A lone tryptophan sits in the binding site on holo-[acyl-carrier-protein] synthase from Leifsonia xyli subsp. xyli, along with several arginines, a hydrophobic patch and a short acidic strand. The binder is a 69-residue miniprotein. All structures and outcomes here are computed, and only experiments could confirm them.

Target sequence: MIAGIGVDVVDLARFGRSLARTPALRDRLFTEAERGLPVHSLAARFAAKEALIKALGGSEGVRWHDLEIVSDEERNPAFVLRNVVERQALERGIAHIHVSMSHDAGIATAFVVLERDS

Starting binder: QNLDEYEGEYAAQKFLVVIEYLEDRMEEYRKEHGLTEEDARPLLNKLVDKAVKFHEEHPKGNFLKKFMN

Backbone model:
């Protein structure tokens, strides 16, 4: 059963300029495992983290480093949730988190779908 | 100017608009006080850190009003 849906977008040029002008932003928004990715991949991940927050209906006390996106064995993106957001997802019975990311035409886009088993 | 254009579904973009605003304000401050970019960078980083923390703590909050007044 679908328990939530979220979508978000990021302007790639704006994001790239902010990362260049404010390098600390990269460290604040992304885990060490994520930080080495190209700017367009980071933009998509920021959009994905925001989309997840929307799908959860807002998550007070969630920290950006608790929302890590990894590539699975098939190179598909997947969330690894930790701490407060992990507990909130478990309390809501979230069994599956689906994420899709794309970048084209100067925009990074992400969609998140939350499922619970019943 | 029309802040209503940023109230939609796109929280990531809204946050980045605030970051860009802070960057621009710091550049104006830097030029007024004759600072290098290197000297101004720690000051900008502190402002951005507050904006990030506010966004984490208030994901539905009015980000634009908090930092653009």
């Amino acid at each position: 059963m679908i328990a939530g849906i979220g979508v978000d977008v990021v302007d790639l040029a704006r994001f790239g300029r902010s990362l260049a002008r404010t390098p600390a932003l990269r460290d604040r928004l992304f885990t060490e495992a994520e930080r080495g990715l190209p700017v367009h991949s980071l933009a998509a991940r920021f959009a994905a983290k925001e989309a997840l927050i929307k799908a959860l209906g807002g998550s007070e006390g969630v920290r950006w480093h608790d929302l890590e996106i990894v590539s699975d064995e098939e190179r598909n993106p997947a969330f690894v949730l930790r701490n407060v957001v992990e507990r909130q997802a478990l309390e809501r019975g979230i069994a599956h988190i689906h994420v899709s990311m794309s970048h084209d035409a100067g925009i990074a886009t992400a969609f998140v779908v939350l499922e619970r088993d019943s | 100017q029309n802040l209503d254009e940023y109230e939609g579904e796109y929280a990531a973009q809204k946050f980045l608009v605030v970051i860009e605003y802070l960057e621009d304000r710091m550049e104006e401050y830097r030029k007024e006080h004759g600072l290098t970019e290197e000297d101004a960078r720690p000051l900008l980083n502190k402002l951005v850190d507050k904006a990030v923390k506010f966004h984490e703590e208030h994901p539905k909050g009015n980000f634009l009003k908090k930092f653009m007044n």

Each trial makes substitutions in the best binder so far, called the reference, and is compared with it.

## Trial 1: Q13->N/E20->L

Binder Q13 hydrogen-bonds to the backbone of target D11, and binder E20 forms salt bridges with target R14 and R17. What does Q13->N/E20->L do in helix 2?

Prediction: The variant is expected to be a weaker binder and is dropped. It cannot be placed reliably on the target. Leucine cannot form salt bridges and asparagine has a shorter reach, so either could be responsible.

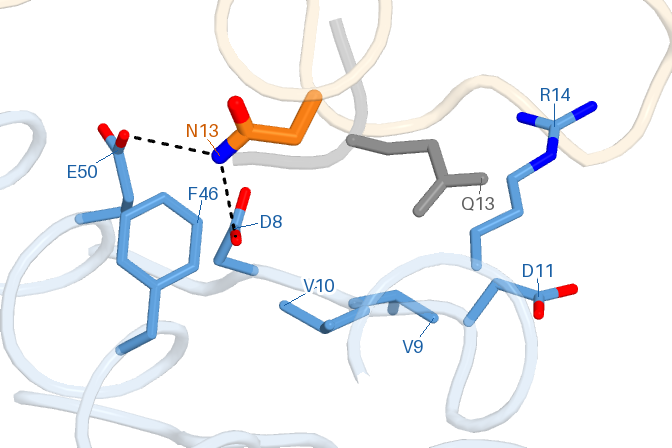
Q13->N near target V10, D11 and R14, with the old side chain gray, the new one orange and target residues blue. These views use one predicted model apiece and draw its polar contacts as dashes; a bond that most other predictions lack is treated as absent in the text.

## Trial 2: Q13->I

What happens when Q13->I alone replaces the amide that bonds to the backbone of target D11?

Prediction: Binding is expected to stay about the same, so Q13 remains. Isoleucine rests against target V9, and this nonpolar contact may offset the lost hydrogen bond.

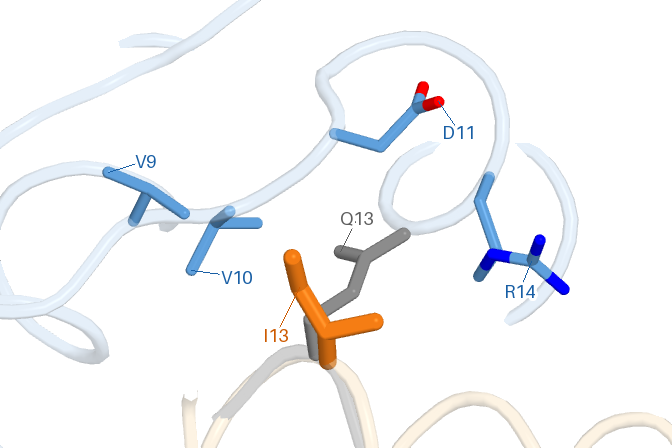
Q13->I beside target V9, V10, D11 and R14.

## Trial 3: E27->K

Binder E27, in helix 2, makes no lasting contact with the target. Does reversing its charge with E27->K matter?

Prediction: The substitution is expected to hurt and is discarded. The bound arrangement is uncertain, so contacts offer no explanation. Added positive charge may be unwelcome near the target's arginines.

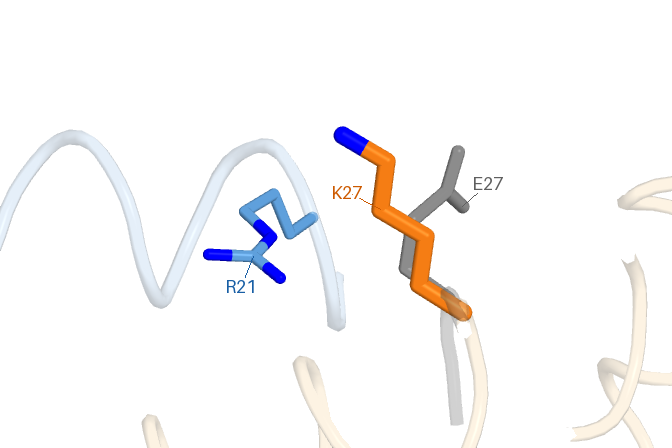
E27->K near target R21.

## Trial 4: N45->Y

Binder N45, in helix 3, lies against target A24. What comes of the larger side chain in N45->Y?

Prediction: No real change in binding is expected, and the reference stands. Tyrosine spreads over target T22, P23 and A24, but the wider contact brings no evident benefit.

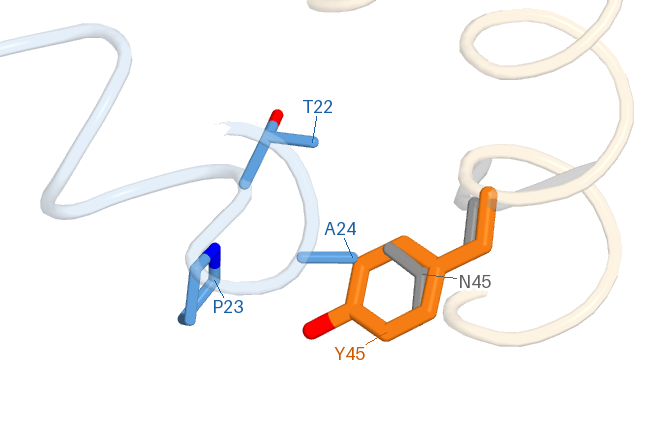
N45->Y beside target T22, P23 and A24.

## Trial 5: D24->Y/P59->E

Binder D24, in helix 2, forms a salt bridge with target R21, while the binder's loop residue P59 grazes target I53 and S59. How does D24->Y/P59->E fare?

Prediction: This is a large predicted loss, and neither substitution is kept. No dependable bound structure emerges. Tyrosine gives up a charge pair, and replacing proline may loosen the loop, but their effects cannot be separated.

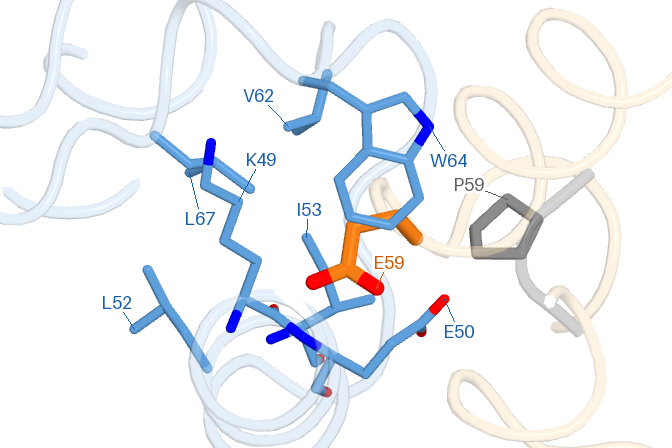
P59->E, overlaid on the reference's pose, near target E50, I53, V62 and W64.

## Trial 6: K53->Y

Binder K53, in helix 3, only brushes target R28. What follows from K53->Y?

Prediction: The variant is predicted to bind about as well, so K53 stays. Tyrosine leans on target R63, which also gains a salt bridge with binder E57. These contacts may be too exposed to water to add much.

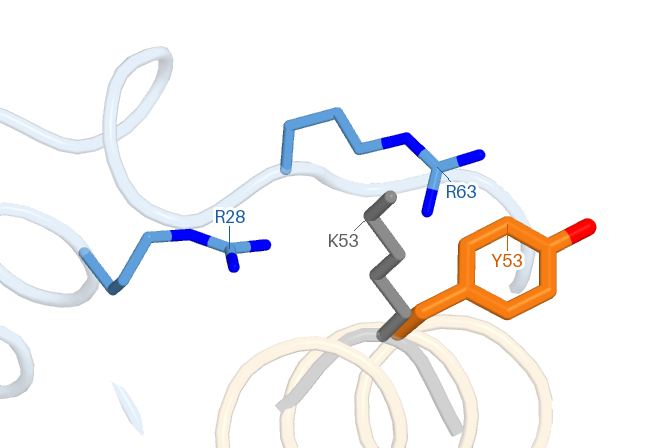
K53->Y with target R28 and R63.

## Trial 7: Y10->S/E23->Q

The binder's loop residue Y10 rests on target D8 and V9. Binder E23, in helix 2, hydrogen-bonds to target S18 and T22 and forms a salt bridge with target R21. What is the effect of Y10->S/E23->Q?

Prediction: The variant is predicted to bind far more tightly and becomes the reference. Serine hydrogen-bonds to target D8 and the V9 backbone. Glutamine loses the salt bridge but still lies against target R21, keeping a backbone hydrogen bond to it and bonding to target T22 and the S18 backbone. Binder V48 and P59 gain contacts with target L25 and I53, respectively. A small hydroxyl plausibly suits the target strand better than a bulky ring, though this trial alone cannot divide the credit.

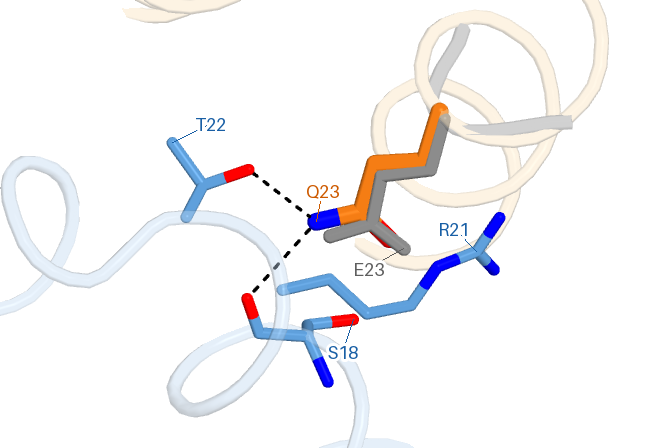
E23->Q beside target S18, R21 and T22.

## Trial 8: A12->T/Q13->Y

Binder A12, early in helix 2, nestles against target F46 and E50, its backbone bonding to target D8. Binder Q13 lies along target V9, V10 and D11, bonding to the D11 backbone. What if A12->T/Q13->Y enlarges both?

Prediction: The pair is expected to hurt and is not kept. Threonine bonds to target D8 and touches F46, while tyrosine only skims target R14. Binder V52 gains contact with target L29, but binder S10 and A11 lose their hydrogen bonds to the strand. The added bulk probably displaces this segment.

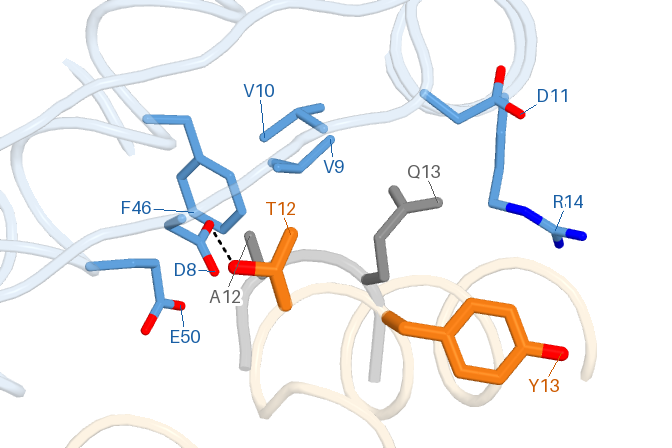
A12->T/Q13->Y near target D8, D11, R14, F46 and E50.

## Trial 9: Q23->W

Binder Q23 makes hydrogen bonds with target S18, R21 and T22. How does the aromatic substitution Q23->W compare?

Prediction: Computed binding is about level, and Q23 is retained. Tryptophan lies against target R21. Binder I19, R41 and L44 gain contacts with target L25, R21 and T22, respectively, while binder D24 loses its salt bridge and P59 leaves target I53. The gains and losses may cancel.

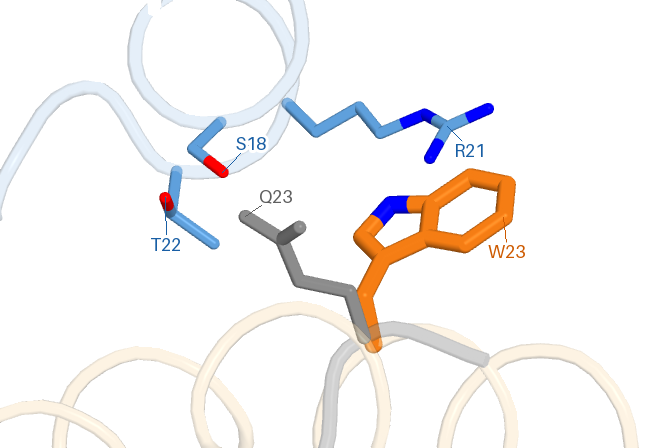
Q23->W beside target S18, R21 and T22.

## Trial 10: F63->M

Binder F63, in helix 4, has no consistent target contact. What does F63->M bring?

Prediction: The variant is expected to be a stronger binder and is the new reference. Methionine has no consistent contact either, but binder E56 gains a salt bridge with target R28, and binder P59 meets target E60. The flexible side chain may act indirectly, letting the binder's helices settle differently.

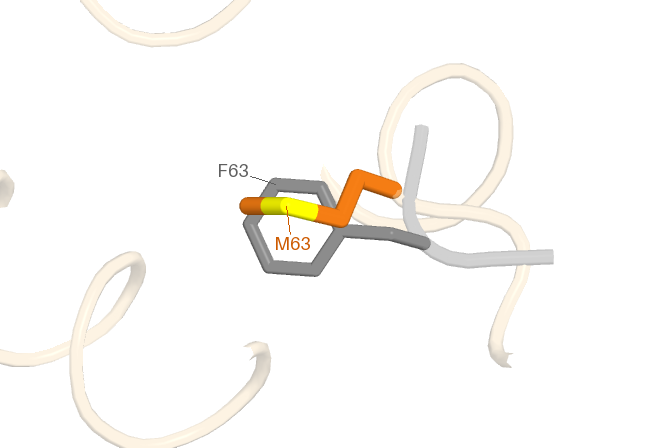
F63->M, with no target residue close enough to draw.

## Trial 11: Q23->K

What if Q23->K puts a positive charge where the binder's glutamine meets target S18, R21 and T22?

Prediction: The variant is predicted to bind far more weakly and is set aside. Its placement on the target is unresolved. Since bulky tryptophan is tolerated here, repulsion from target R21 is a likelier cause than size.

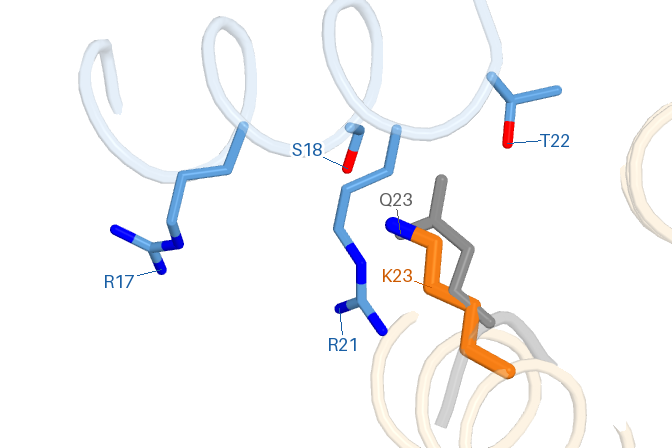
Q23->K, overlaid on the reference's pose, near target R17, S18, R21 and T22.

## Trial 12: E9->L

Binder E9 sits in a loop with no regular partner on the target. Does E9->L make a difference?

Prediction: It is a predicted gain and is carried forward. Leucine also lacks a regular partner, and binder Q13 loses its contact with target V9, so the contacts do not explain the result. An effect on the loop leading into binder S10 is possible.

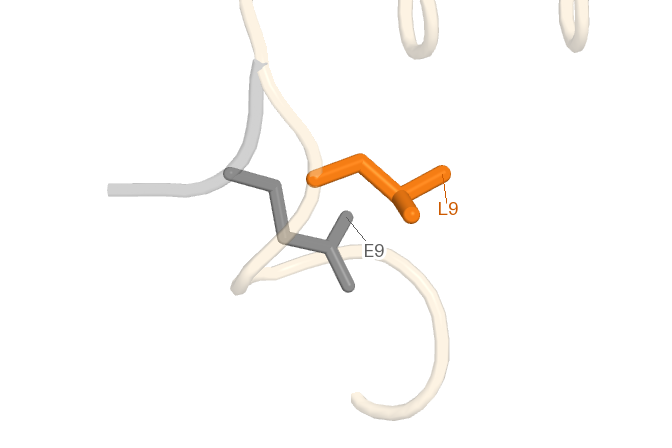
E9->L, with no target residue near enough to show.

## Trial 13: S10->Y/V17->M

Binder S10 hydrogen-bonds to target D8 and the V9 backbone, while binder V17, in helix 2, just reaches target R14. What results from S10->Y/V17->M?

Prediction: The variant is predicted to bind worse, leaving the reference unchanged. Tyrosine covers target V7, D8 and V9 without serine's hydrogen bonds, and methionine makes no lasting contact. Losing those bonds is the likely cause, although methionine may contribute.

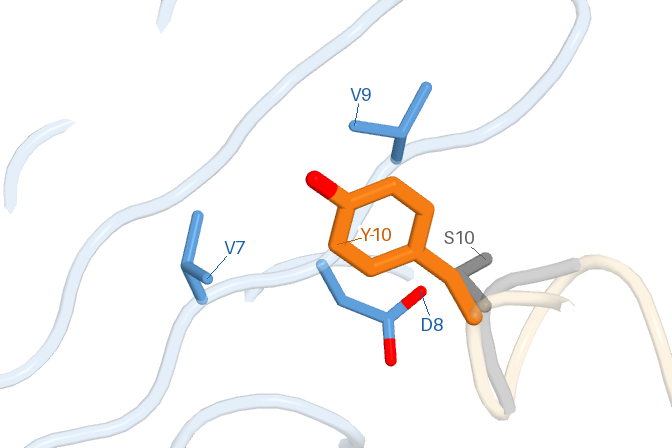
S10->Y beside target V7, D8 and V9.

## Trial 14: S10->R

Binder S10 bonds to the V9 backbone and acidic D8 of the target. How does a basic side chain, S10->R, do there?

Prediction: The substitution is expected to hurt, so serine stays. Arginine loses both bonds and comes close to the positive charge of target K54, which probably repels it. Binder K60 also loses contact with target G58.

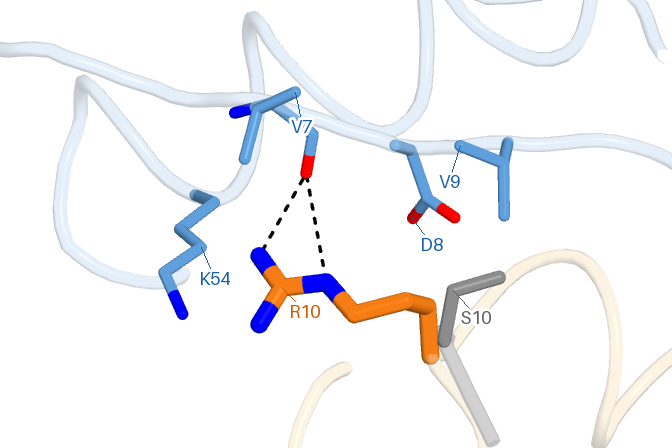
S10->R near target V7, D8, V9 and K54.

## Trial 15: H55->F

Binder H55, in helix 3, sits against target E50 and W64 and hydrogen-bonds to that glutamate. What does exchanging rings with H55->F do?

Prediction: The variant is expected to be a much weaker binder and is rejected. Phenylalanine holds no stable target contact, and binder K60 leaves target G58. Histidine's polar ring nitrogen appears to secure this spot in a way that a hydrocarbon ring cannot.

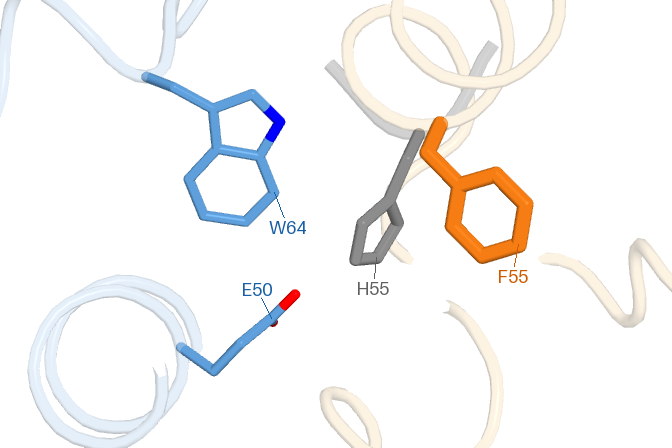
H55->F with target E50 and W64.

## Trial 16: K60->Y

The binder's loop residue K60 bonds to the backbone of target G57 and touches target G58. Where does K60->Y lead?

Prediction: Binding is predicted to be much the same, and lysine is kept. Tyrosine lies over both glycines and bonds to the backbone of target G58. This target loop seems to accept either long side chain with a hydrogen-bonding tip.

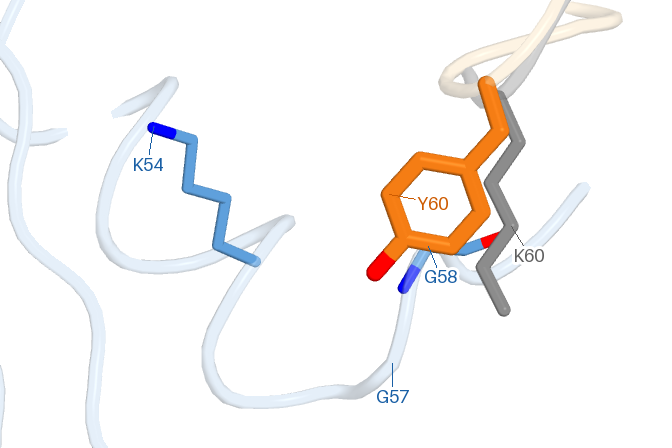
K60->Y near target K54, G57 and G58.

## Trial 17: A11->S

Binder A11, at the start of helix 2, makes only glancing contact with target D8 and E50. What does the hydroxyl of A11->S change?

Prediction: The substitution is expected to be neutral and is not adopted. Serine only brushes target D8, E50 and K54, apparently finding no firm hydrogen bond.

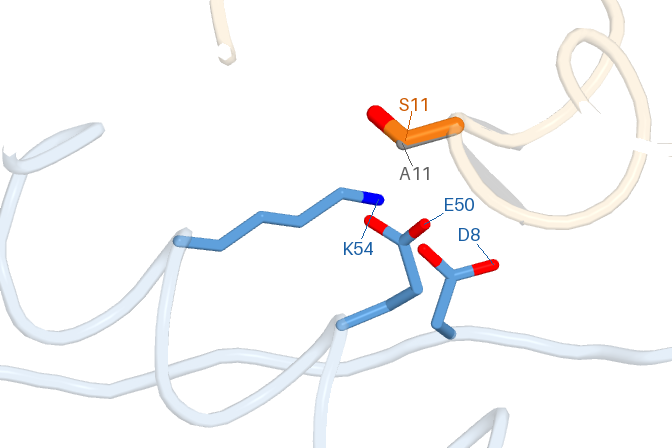
A11->S near target D8, E50 and K54.

## Trial 18: Q23->E

Binder Q23 engages target S18, R21 and T22 without a charge. What happens when Q23->E restores the starting glutamate?

Prediction: Expected binding is about equal, so glutamine stays. Glutamate bonds to target S18 and T22 and regains the salt bridge with target R21, while binder E56 loses its bridge to target R28. This suggests that Y10->S supplies most of the predicted gain in trial 7.

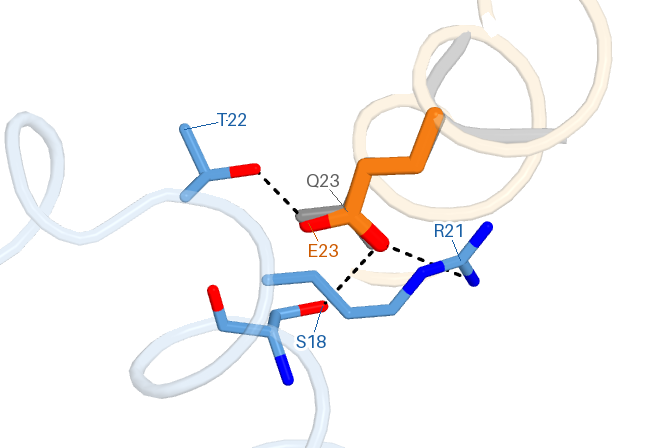
Q23->E beside target S18, R21 and T22.

## The resulting design

The best design overall comes from trial 12. It carries E9->L/Y10->S/E23->Q/F63->M and is predicted to bind far better than the start.

Final binder: QNLDEYEGLSAAQKFLVVIEYLQDRMEEYRKEHGLTEEDARPLLNKLVDKAVKFHEEHPKGNMLKKFMN

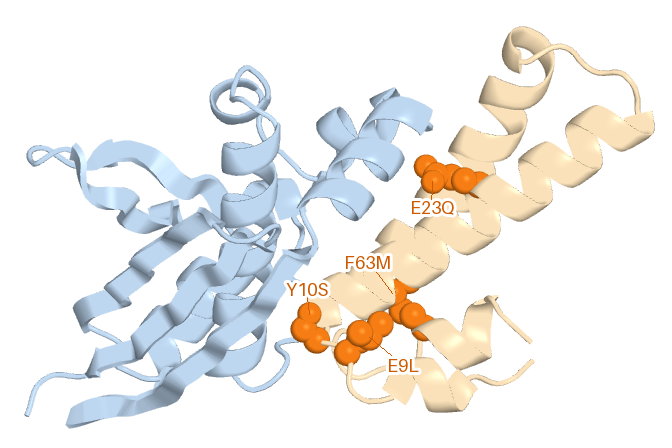
The final complex, with the target pale blue, the binder pale orange and side chains that differ from the start as orange spheres.

## What does this target want from a binder?

Along the target's strand, the predictions favor a small hydrogen-bonding serine at binder position 10, with A12 and Q13 close by. Binder F15 and L16 cover the hydrophobic patch of target F15, L25, L29 and F46, though no trial varies them. Against target E50 and W64, the polar ring of binder H55 is strongly favored over phenylalanine.

The target's arginines pair with acidic binder residues: E20 with target R14 and R17, D24 with target R21, and D49 and E56 with target R28. Binder position 23 accepts glutamine, glutamate or tryptophan, and positions 11, 45, 53 and 60 each tolerate the alternative tried. Binder L9 and M63 are favored despite lacking direct, lasting contacts.

The predictions disfavor positive charge at binder positions 10, 23 and 27. Less certainly, because the substitutions come in pairs, they also argue against tyrosine at 10, enlarging 12 and 13 together, and removing the acids at 20 and 24.